# Fitting a nanobody to a Brevundimonas adhesin-family protein

The surface our nanobody covers combines hydrophobic strand residues, helices bearing acidic and basic side chains, and loops that include the C-terminal tail. It belongs to a surface-adhesin E family protein from Brevundimonas, of which this sequence may be one domain.

Target: MHNLLVAILFGSFTSATLQTEPATPPPERLDDAGVSDWLDTYIEMEGWAVIAADGVAVALGSPDGVIVRADGDLQAQIRHEYYRPTTIGPFQTSSNLQTRVIDCEERRHRVISMTLFEGHNLHGQLASQNNDSASWTTPSEGSVAYRVMNRVCRAPSEGESLPLAR

Starting nanobody: QVQLQESGGGLVQAGGSLRLSCAASGYGFFFYDFGWYRQAPGKEREFVAAITRRGSTNYADSVKGRFTISRDNAKNTVYLQMNSLKPEDTAVYYCAAADGFLPRLVYWGQGTQVTVSS

Computed backbone of the complex, before any changes:
């Protein structure tokens, strides 16, 4: 029975060779050009537009996808793509999808739906939570969440201009 | 949010060339699609060229083959190379930035004068 020797060698060899997929590398540079190149290389952008980015992640939203709720708050789906696997609770995640509600008058937000994914591009669902009664929080100035709120709160109530022809 | 400043306009003889620049400042240059519009005296502002975040381009028929739009994400700058200029190209040229997330929201520069003499 040579299976014991094979199991030991396989175990050691398996540990050395179990890296079946290289992780998506992070952006080579964290400036606008570097993040843009990273998005074009690794991120499936059809139907999504960039809202905000920092040294950790890009936040994406659907073009013209801001919904006005009955109470006047704004709602949007926000997708995050992390440059490196990120810990959220017990999970290591590279992307998520949130439904975010934003009170532009009081400048606060709440997340009423969150789905975490192991991979980029919303691949490999790990967990999902819905909480229609989620508590309000005030995003810290300079955070991605603060920038997302600022962008969402500029939706259609501001200035009219000629669109770019397409 | 984004602020746009054009430069490179001036007086040029027909058949000549100019390169316009649009320097963008503020947060998020690479988020935007950009374009050039122009307005001649007594006329409505008209589309000239556009470039998307990913670099896809589109041109008005009147400028195809003569004008080239480009962007440099490292310098936060958009360019309009204008060749074979004609008197009818005389106008104030405006840089515009469109938010891909909020596409009904467009930001405008102050404009730069281009005058093509015959």
């Amino acid at each position: 029975m040579h299976n014991l020797l094979v199991a030991i060698l396989f175990g050691s060899f398996t540990s050395a060779t179990l890296q079946t997929e290289p992780a998506t590398p992070p952006p080579e540079r964290l400036d606008d050009a570097g993040v843009s190149d990273w998005l074009d290389t690794y991120i499936e952008m059809e139907g999504w537009a960039v809202i905000a980015a920092d040294g950790v992640a890009v936040a994406l939203g659907s073009p013209d996808g801001v919904i006005v709720r009955a109470d006047g708050d704004l709602q949007a789906q926000i997708r995050h793509e992390y440059y490196r696997p990120t810990t959220i609770g017990p999970f290591q995640t590279s992307s998520n999808l949130q439904t975010r509600v934003i009170d532009c008058e009081e400048r606060r937000h709440r997340v009423i739906s969150m789905t975490l994914f192991e991979g980029h591009n919303l691949h490999g669902q790990l967990a999902s939570q819905n909480n229609d009664s989620a508590s309000w929080t005030t995003p810290s100035e300079g955070s991605v969440a603060y920038r997302v709120m600022n962008r969402v709160c500029r939706a259609p109530s501001e200035g009219e201009s000629l669109p770019l022809a397409r | 949010q984004v602020q746009l400043q054009e430069s490179g306009g001036g007086l040029v003889q027909a058949g000549g060339s100019l390169r316009l620049s649009c320097a963008a400042s503020g947060y998020g240059f690479f988020f935007y699609d950009f374009g050039w519009y122009r307005q001649a005296p007594g006329k409505e502002r008209e589309f000239v060229a556009a470039i998307t975040r990913r670099g896809s381009t589109n041109y008005a028929d009147s400028v195809k083959g003569r004008f080239t739009i480009s962007r440099d994400n490292a310098k936060n700058t958009v360019y309009l190379q204008m060749n074979s200029l004609k008197p009818e190209d005389t106008a104030v040229y405006y840089c515009a930035a469109a938010d891909g997330f909020l596409p009904r929201l467009v930001y405008w520069g102050q404009g730069t004068q281009v005058t093509v003499s015959s």

Nothing here is measured experimentally: structures and binding effects alike are computational predictions. Numbering runs sequentially along each chain, not by an antibody scheme. Changes are always to the binder, and each design is built on and compared with the best so far, called the reference.

## R54E/Y107G

Problem: Binder Arg54, in CDR2, forms a salt bridge with target Asp40, and Tyr107, in CDR3, hydrogen-bonds to target Arg154. What happens when they become glutamate and glycine?

Solution: The design is inferior by the score, so the start remains the reference. No reliable pose emerges. Glutamate may repel Asp40, while glycine cannot supply the tyrosine's bond.

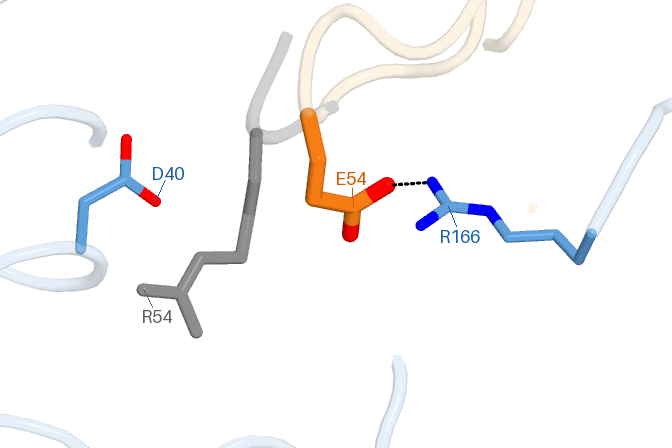
R54E with target Asp40 and Arg166; close-ups show the old side chain gray, the new one orange and target residues blue. Only one of the repeated predictions is pictured each time, with dashes for its possible hydrogen bonds; the description keeps to bonds found in a majority of the models.

## G28R/A50S

Problem: Gly28 in CDR1 has no steady partner, and Ala50 in CDR2 only grazes target Ala165. How do arginine and serine compare?

Solution: This pair is superior by the score and enters the reference. Arg28 forms a salt bridge with target Asp32 and bonds to the backbone of target Ala53, though it lies near the target's like-charged Arg147. Ser50 meets target Leu164 and bonds to the Ala165 backbone. These gains plausibly outweigh the packing and backbone bond that binder Tyr27 loses.

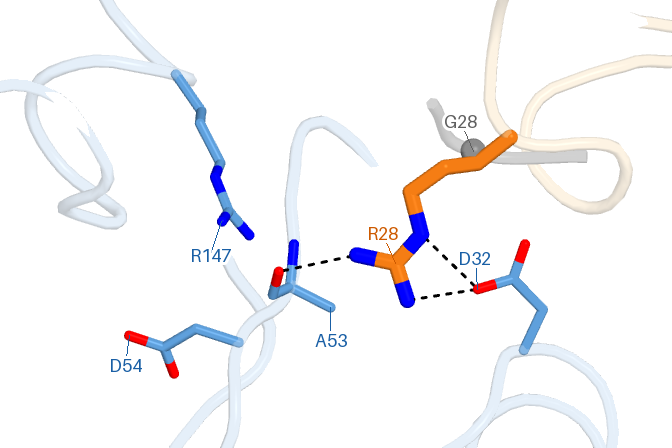
G28R with target Asp32, Ala53, Asp54 and Arg147.

## G100D/P103G

Problem: In CDR3, Gly100 brushes target Ala49 and Pro63, while Pro103 rests against target Pro63 and Asp64. What do aspartate and glycine do here?

Solution: By the score, the result is far inferior, and it is dropped. Its placement is uncertain, but aspartate may crowd a tight spot and bring negative charge near Asp64.

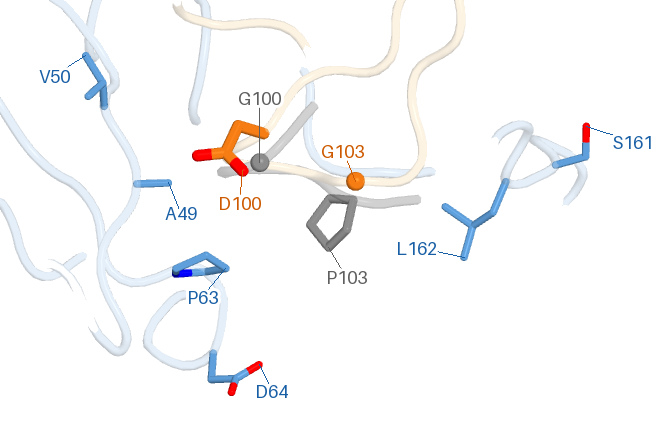
P103G and G100D with target Ala49, Pro63 and Asp64.

## F31H/N58R

Problem: Phe31 in CDR1 lies on target Val50, Ile51, Ala52 and Arg151, and Asn58 in CDR2 touches target Arg166. What if they become histidine and arginine?

Solution: The design is far inferior by the score and is set aside, with no dependable model of the complex. Histidine may be too polar for that strand, and arginine may repel Arg166.

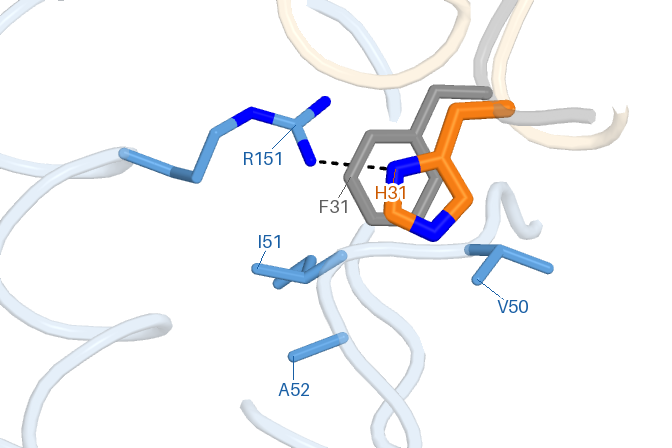
F31H with target Val50, Ile51, Ala52 and Arg151.

## D33P/S50L

Problem: Asp33 in CDR1 skims target Leu164, which binder Ser50 contacts while bonding to the target's Ala165 backbone. How do proline and leucine fare?

Solution: They are far inferior by the score, and the reference stands. The pose is unresolved. Leucine has no hydroxyl to offer the tail, and proline could distort CDR1.

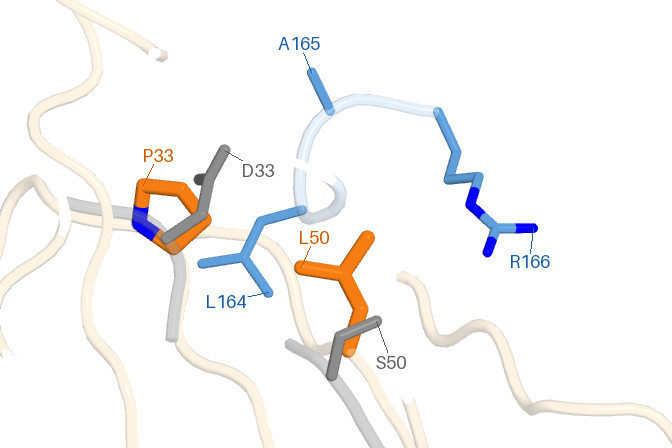
S50L and D33P with target Leu164, Ala165 and Arg166.

## F34Y/Y107F

Problem: Phe34 in CDR1 scarcely reaches target Leu164, and binder Tyr107 bonds to target Arg154. What follows when the first gains a hydroxyl and the second loses one?

Solution: The exchange is inferior by the score and is not kept. Tyr34 finds no steady partner, Phe107 only grazes Arg154, and binder Arg104 stops packing against target Pro156. The missing hydrogen bond is a plausible cost.

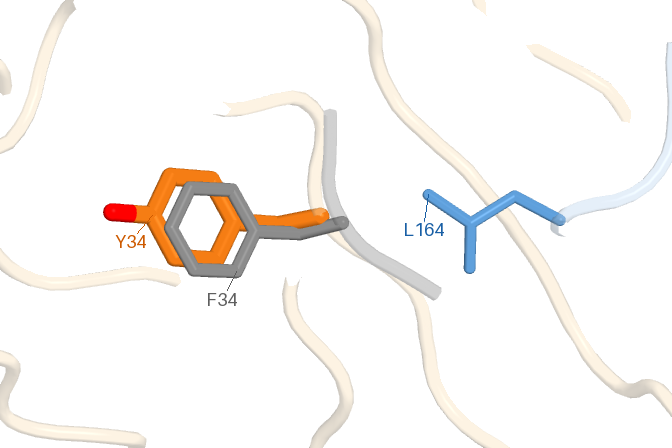
F34Y with target Leu164.

## R28L/R104G

Problem: Binder Arg28 pairs with target Asp32. Arg104 in CDR3 pairs with target Asp64 and bonds to the tail's backbone at Pro156 and Gly159. What comes of leucine and glycine in their places?

Solution: The score rates this far inferior, so both arginines stay. No trustworthy pose is available, but losing their salt bridges and hydrogen bonds together probably matters.

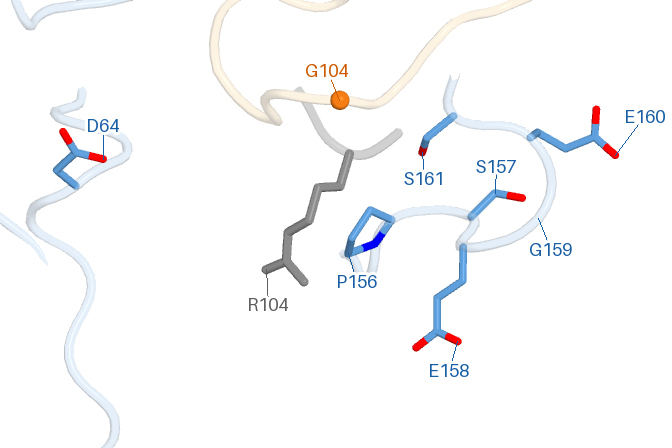
R104G with target Asp64 and Pro156 through Ser161.

## R54P/L102F

Problem: Binder Arg54 pairs with target Asp40, and Leu102 in CDR3 leans on the target helix at Arg154 and Ala155. Where do proline and phenylalanine leave us?

Solution: With a design far inferior by the score, which is discarded. Its contacts cannot be assigned. Proline gives up the charge facing Asp40, and the ring may fit poorly against the helix.

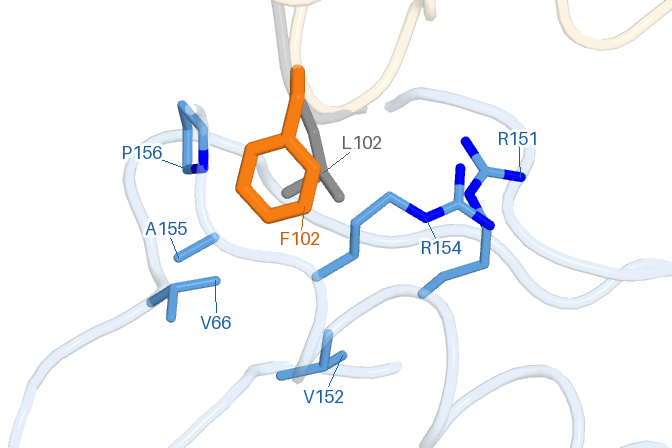
L102F with target Arg151, Arg154 and Ala155.

## A98V/F101L

Problem: In CDR3, Ala98 touches target Leu164, and Phe101 nestles among target Ile51, Gly61, Ser62, Val66, Arg151 and Val152. What is the effect of valine and leucine?

Solution: The variant is far inferior by the score and goes no further. Without a settled pose, we can only infer that leucine underfills the pocket or valine crowds the tail.

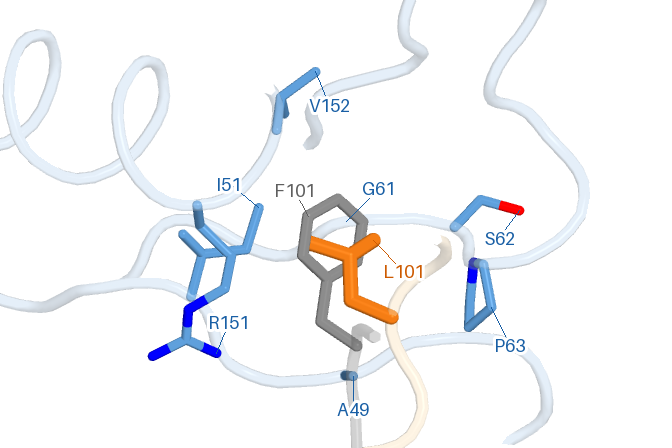
F101L with target Ile51, Gly61, Arg151 and Val152.

## R104Y/Y107Q

Problem: Binder Arg104 links the target's Asp64 and tail, while binder Tyr107 bonds to target Arg154. How do tyrosine and glutamine compare?

Solution: By the score they are far inferior, and neither is retained. The arrangement of the complex is unclear. Tyrosine cannot form the salt bridge, and glutamine may fall short of Arg154.

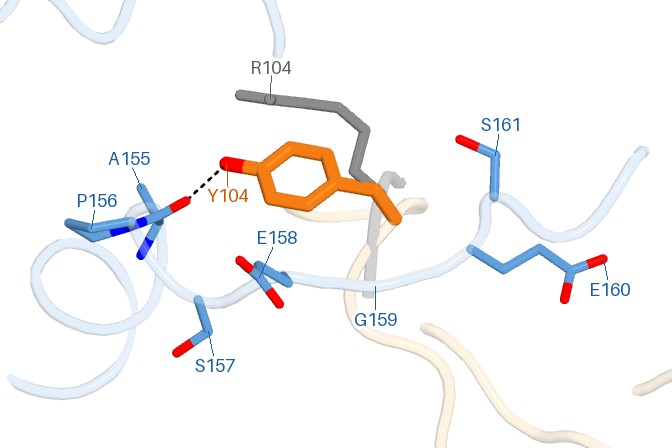
R104Y with target Ala155 through Ser161.

## D33M/A98I

Problem: Binder Ala98 sits against target Leu164, which binder Asp33 only brushes. What happens with methionine at 33 and isoleucine at 98?

Solution: The reference holds, as this design is far inferior by the score. It cannot be placed reliably. Hydrophobic side chains suit leucine in principle, but these may be too bulky for the space.

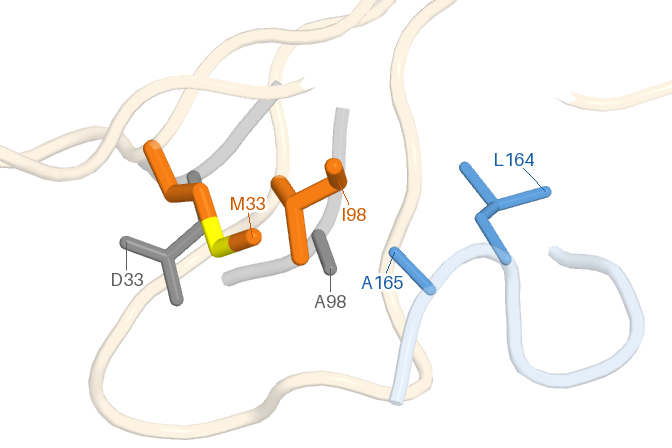
A98I and D33M with target Leu164 and Ala165.

## P103R/L105V

Problem: In CDR3, Pro103 contacts target Pro63 and Asp64, and Leu105 contacts target Arg154 and Pro156. What do arginine and valine do here?

Solution: The design is far superior by the score and becomes the reference. The pose shifts. Arg103 keeps the Pro63 contact and forms a salt bridge with Asp64, while Val105 bonds backbone to backbone with target Glu160. Binder Tyr27 regains its bond to target Ala53 and its packing against Arg147, although binder Phe101 loses a backbone bond to Asp64. Charge pairing and a new fit along the tail probably both help, but neither change is tested alone.

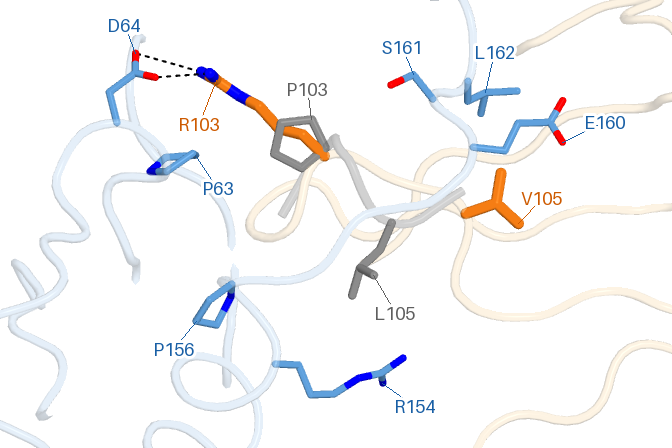
P103R and L105V with target Pro63, Asp64, Arg154 and Glu160.

## F30P/F31W

Problem: In CDR1, Phe30 covers target Asp32, Val35, Ser36, Leu39 and Val50, while Phe31 follows the target strand from Val50 to Ala53. What if they become proline and tryptophan?

Solution: The pair is inferior by the score and is left behind. Pro30 touches only Asp32, Trp31 takes over Phe30's patch, and binder Tyr27 and Phe29 lose hydrogen bonds. One large ring apparently cannot cover both that patch and the rest of the strand.

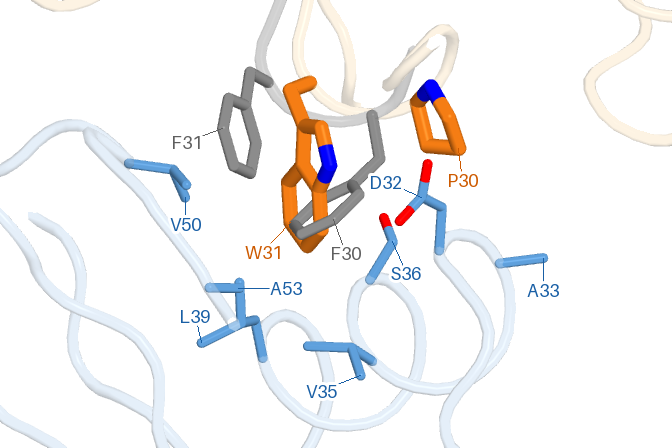
F31W and F30P with target Asp32, Val35, Leu39 and Val50.

## F34Y/F101R

Problem: Binder Phe34 now grazes target Leu162, and binder Phe101 occupies its pocket beside target Arg151. How do tyrosine and arginine fare?

Solution: The score places them far inferior, leaving the reference unchanged. No convincing pose results. A largely hydrophobic pocket bordered by an arginine is probably a poor home for positive charge.

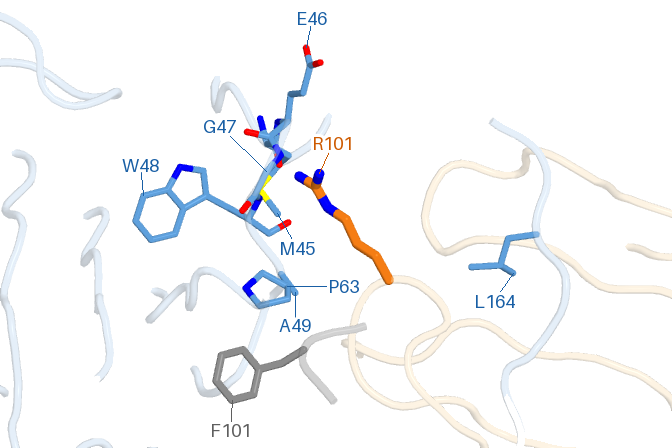
F101R laid onto the earlier design's pose, with target Met45 through Ala49 and Pro63.

## F31I/R104H

Problem: Binder Phe31 lies along target Val50 to Ala53. Binder Arg104 now bonds to target Ser157 and the Arg154 backbone. What comes of isoleucine and histidine?

Solution: Superior by the score, this design is the new reference. Ile31 contacts only Val50, while His104 keeps a bond to Ser157 and rests on target Glu158 and Gly159. Binder Tyr27 and Phe30 gain packing against target Ala52 and Ala53 respectively, and binder Arg28 bonds to the target's Leu30 backbone. A smaller, still hydrophobic residue at 31 may let its neighbours settle, though histidine could contribute too.

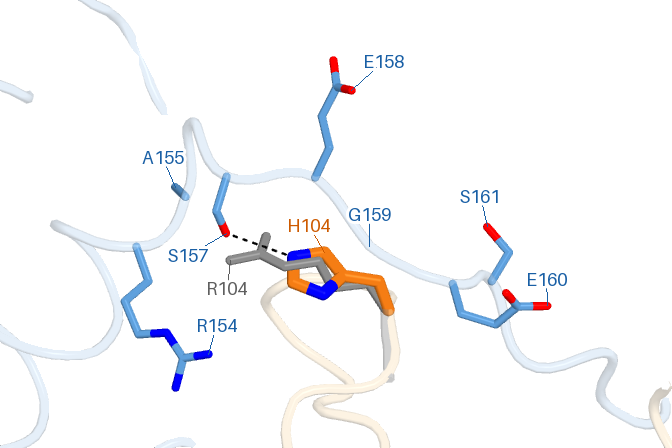
R104H with target Arg154, Ser157, Glu158 and Gly159.

## Y27L/F101G

Problem: Tyr27 in CDR1 touches target Ala52 and Arg147 and bonds to the Ala53 backbone, while binder Phe101 fills its pocket. What follows from leucine and glycine?

Solution: The outcome is far inferior by the score, so both rings stay. The pose is in doubt, but glycine presumably leaves the pocket empty, and leucine lacks tyrosine's hydroxyl.

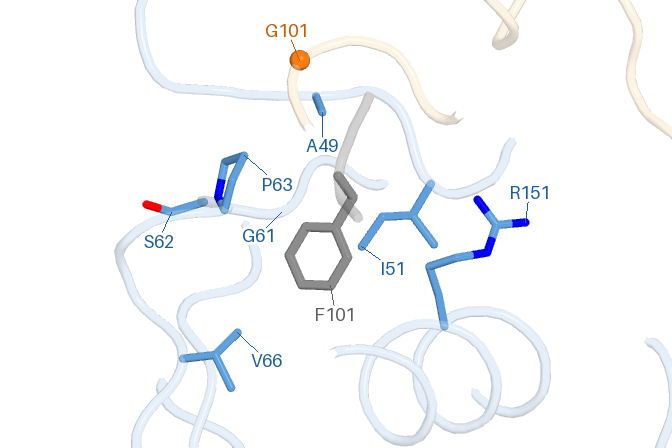
F101G laid onto the earlier design's pose, with target Ile51, Val66 and Arg151.

## D33M/F101M

Problem: Binder Asp33 now rests on target Leu164, and binder Phe101 reaches target Val66, Arg151 and Val152 within its pocket. What does methionine do at both positions?

Solution: It is far inferior by the score and is not adopted. Met33 touches target Leu164 and Ala165. Met101 still meets target Ile51 but misses Val66, Arg151 and Val152, and binder Arg45, Thr52 and Asn58 lose contacts with the tail. A flexible chain seems to fill the pocket less well than a ring, though Met33 may also disturb the tail.

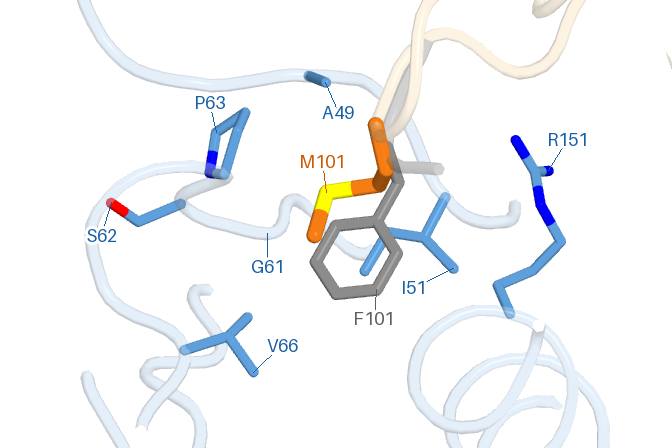
F101M with target Ala49, Ile51, Val66 and Arg151.

## What this target wants

The best design carries G28R/F31I/A50S/P103R/R104H/L105V. It is far superior to the start by the score, and its interface is confidently predicted.

Final nanobody: QVQLQESGGGLVQAGGSLRLSCAASGYRFFIYDFGWYRQAPGKEREFVASITRRGSTNYADSVKGRFTISRDNAKNTVYLQMNSLKPEDTAVYYCAAADGFLRHVVYWGQGTQVTVSS

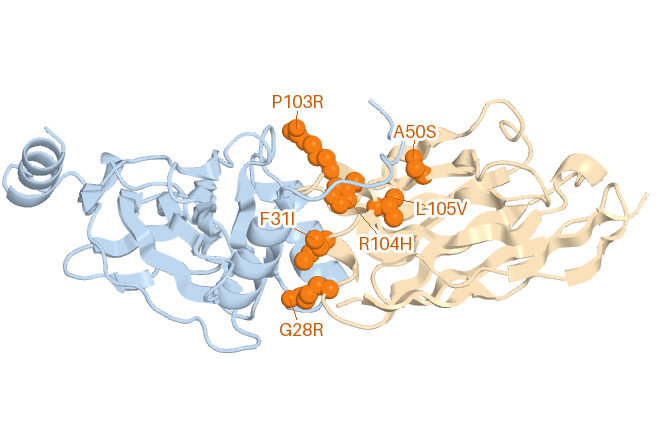
The final complex, target pale blue and binder pale orange, with side chains that differ from the start as orange spheres.

Because the changes come in pairs, lessons about single positions are inferences. The predictions favor aromatic anchors on the binder: Phe101 in the pocket around target Ile51 and Val152, Phe30 against target Val35 and Leu39, and Tyr27 on the strand, with a modest hydrophobic side chain at 31.

Around these, they favor complementary charge, with binder Arg28 facing target Asp32, Arg53 and Arg54 facing target Asp40, Arg103 facing target Asp64, and Asp99 facing target Arg151. Along the tail, they favor hydrogen bonds from binder Ser50, Asn58, His104 and the Val105 backbone.

They disfavor designs that replace binder Phe101, enlarge Ala98 or Gly100, put proline at 30, 33 or 54, or turn a salt bridge into a pair of like charges.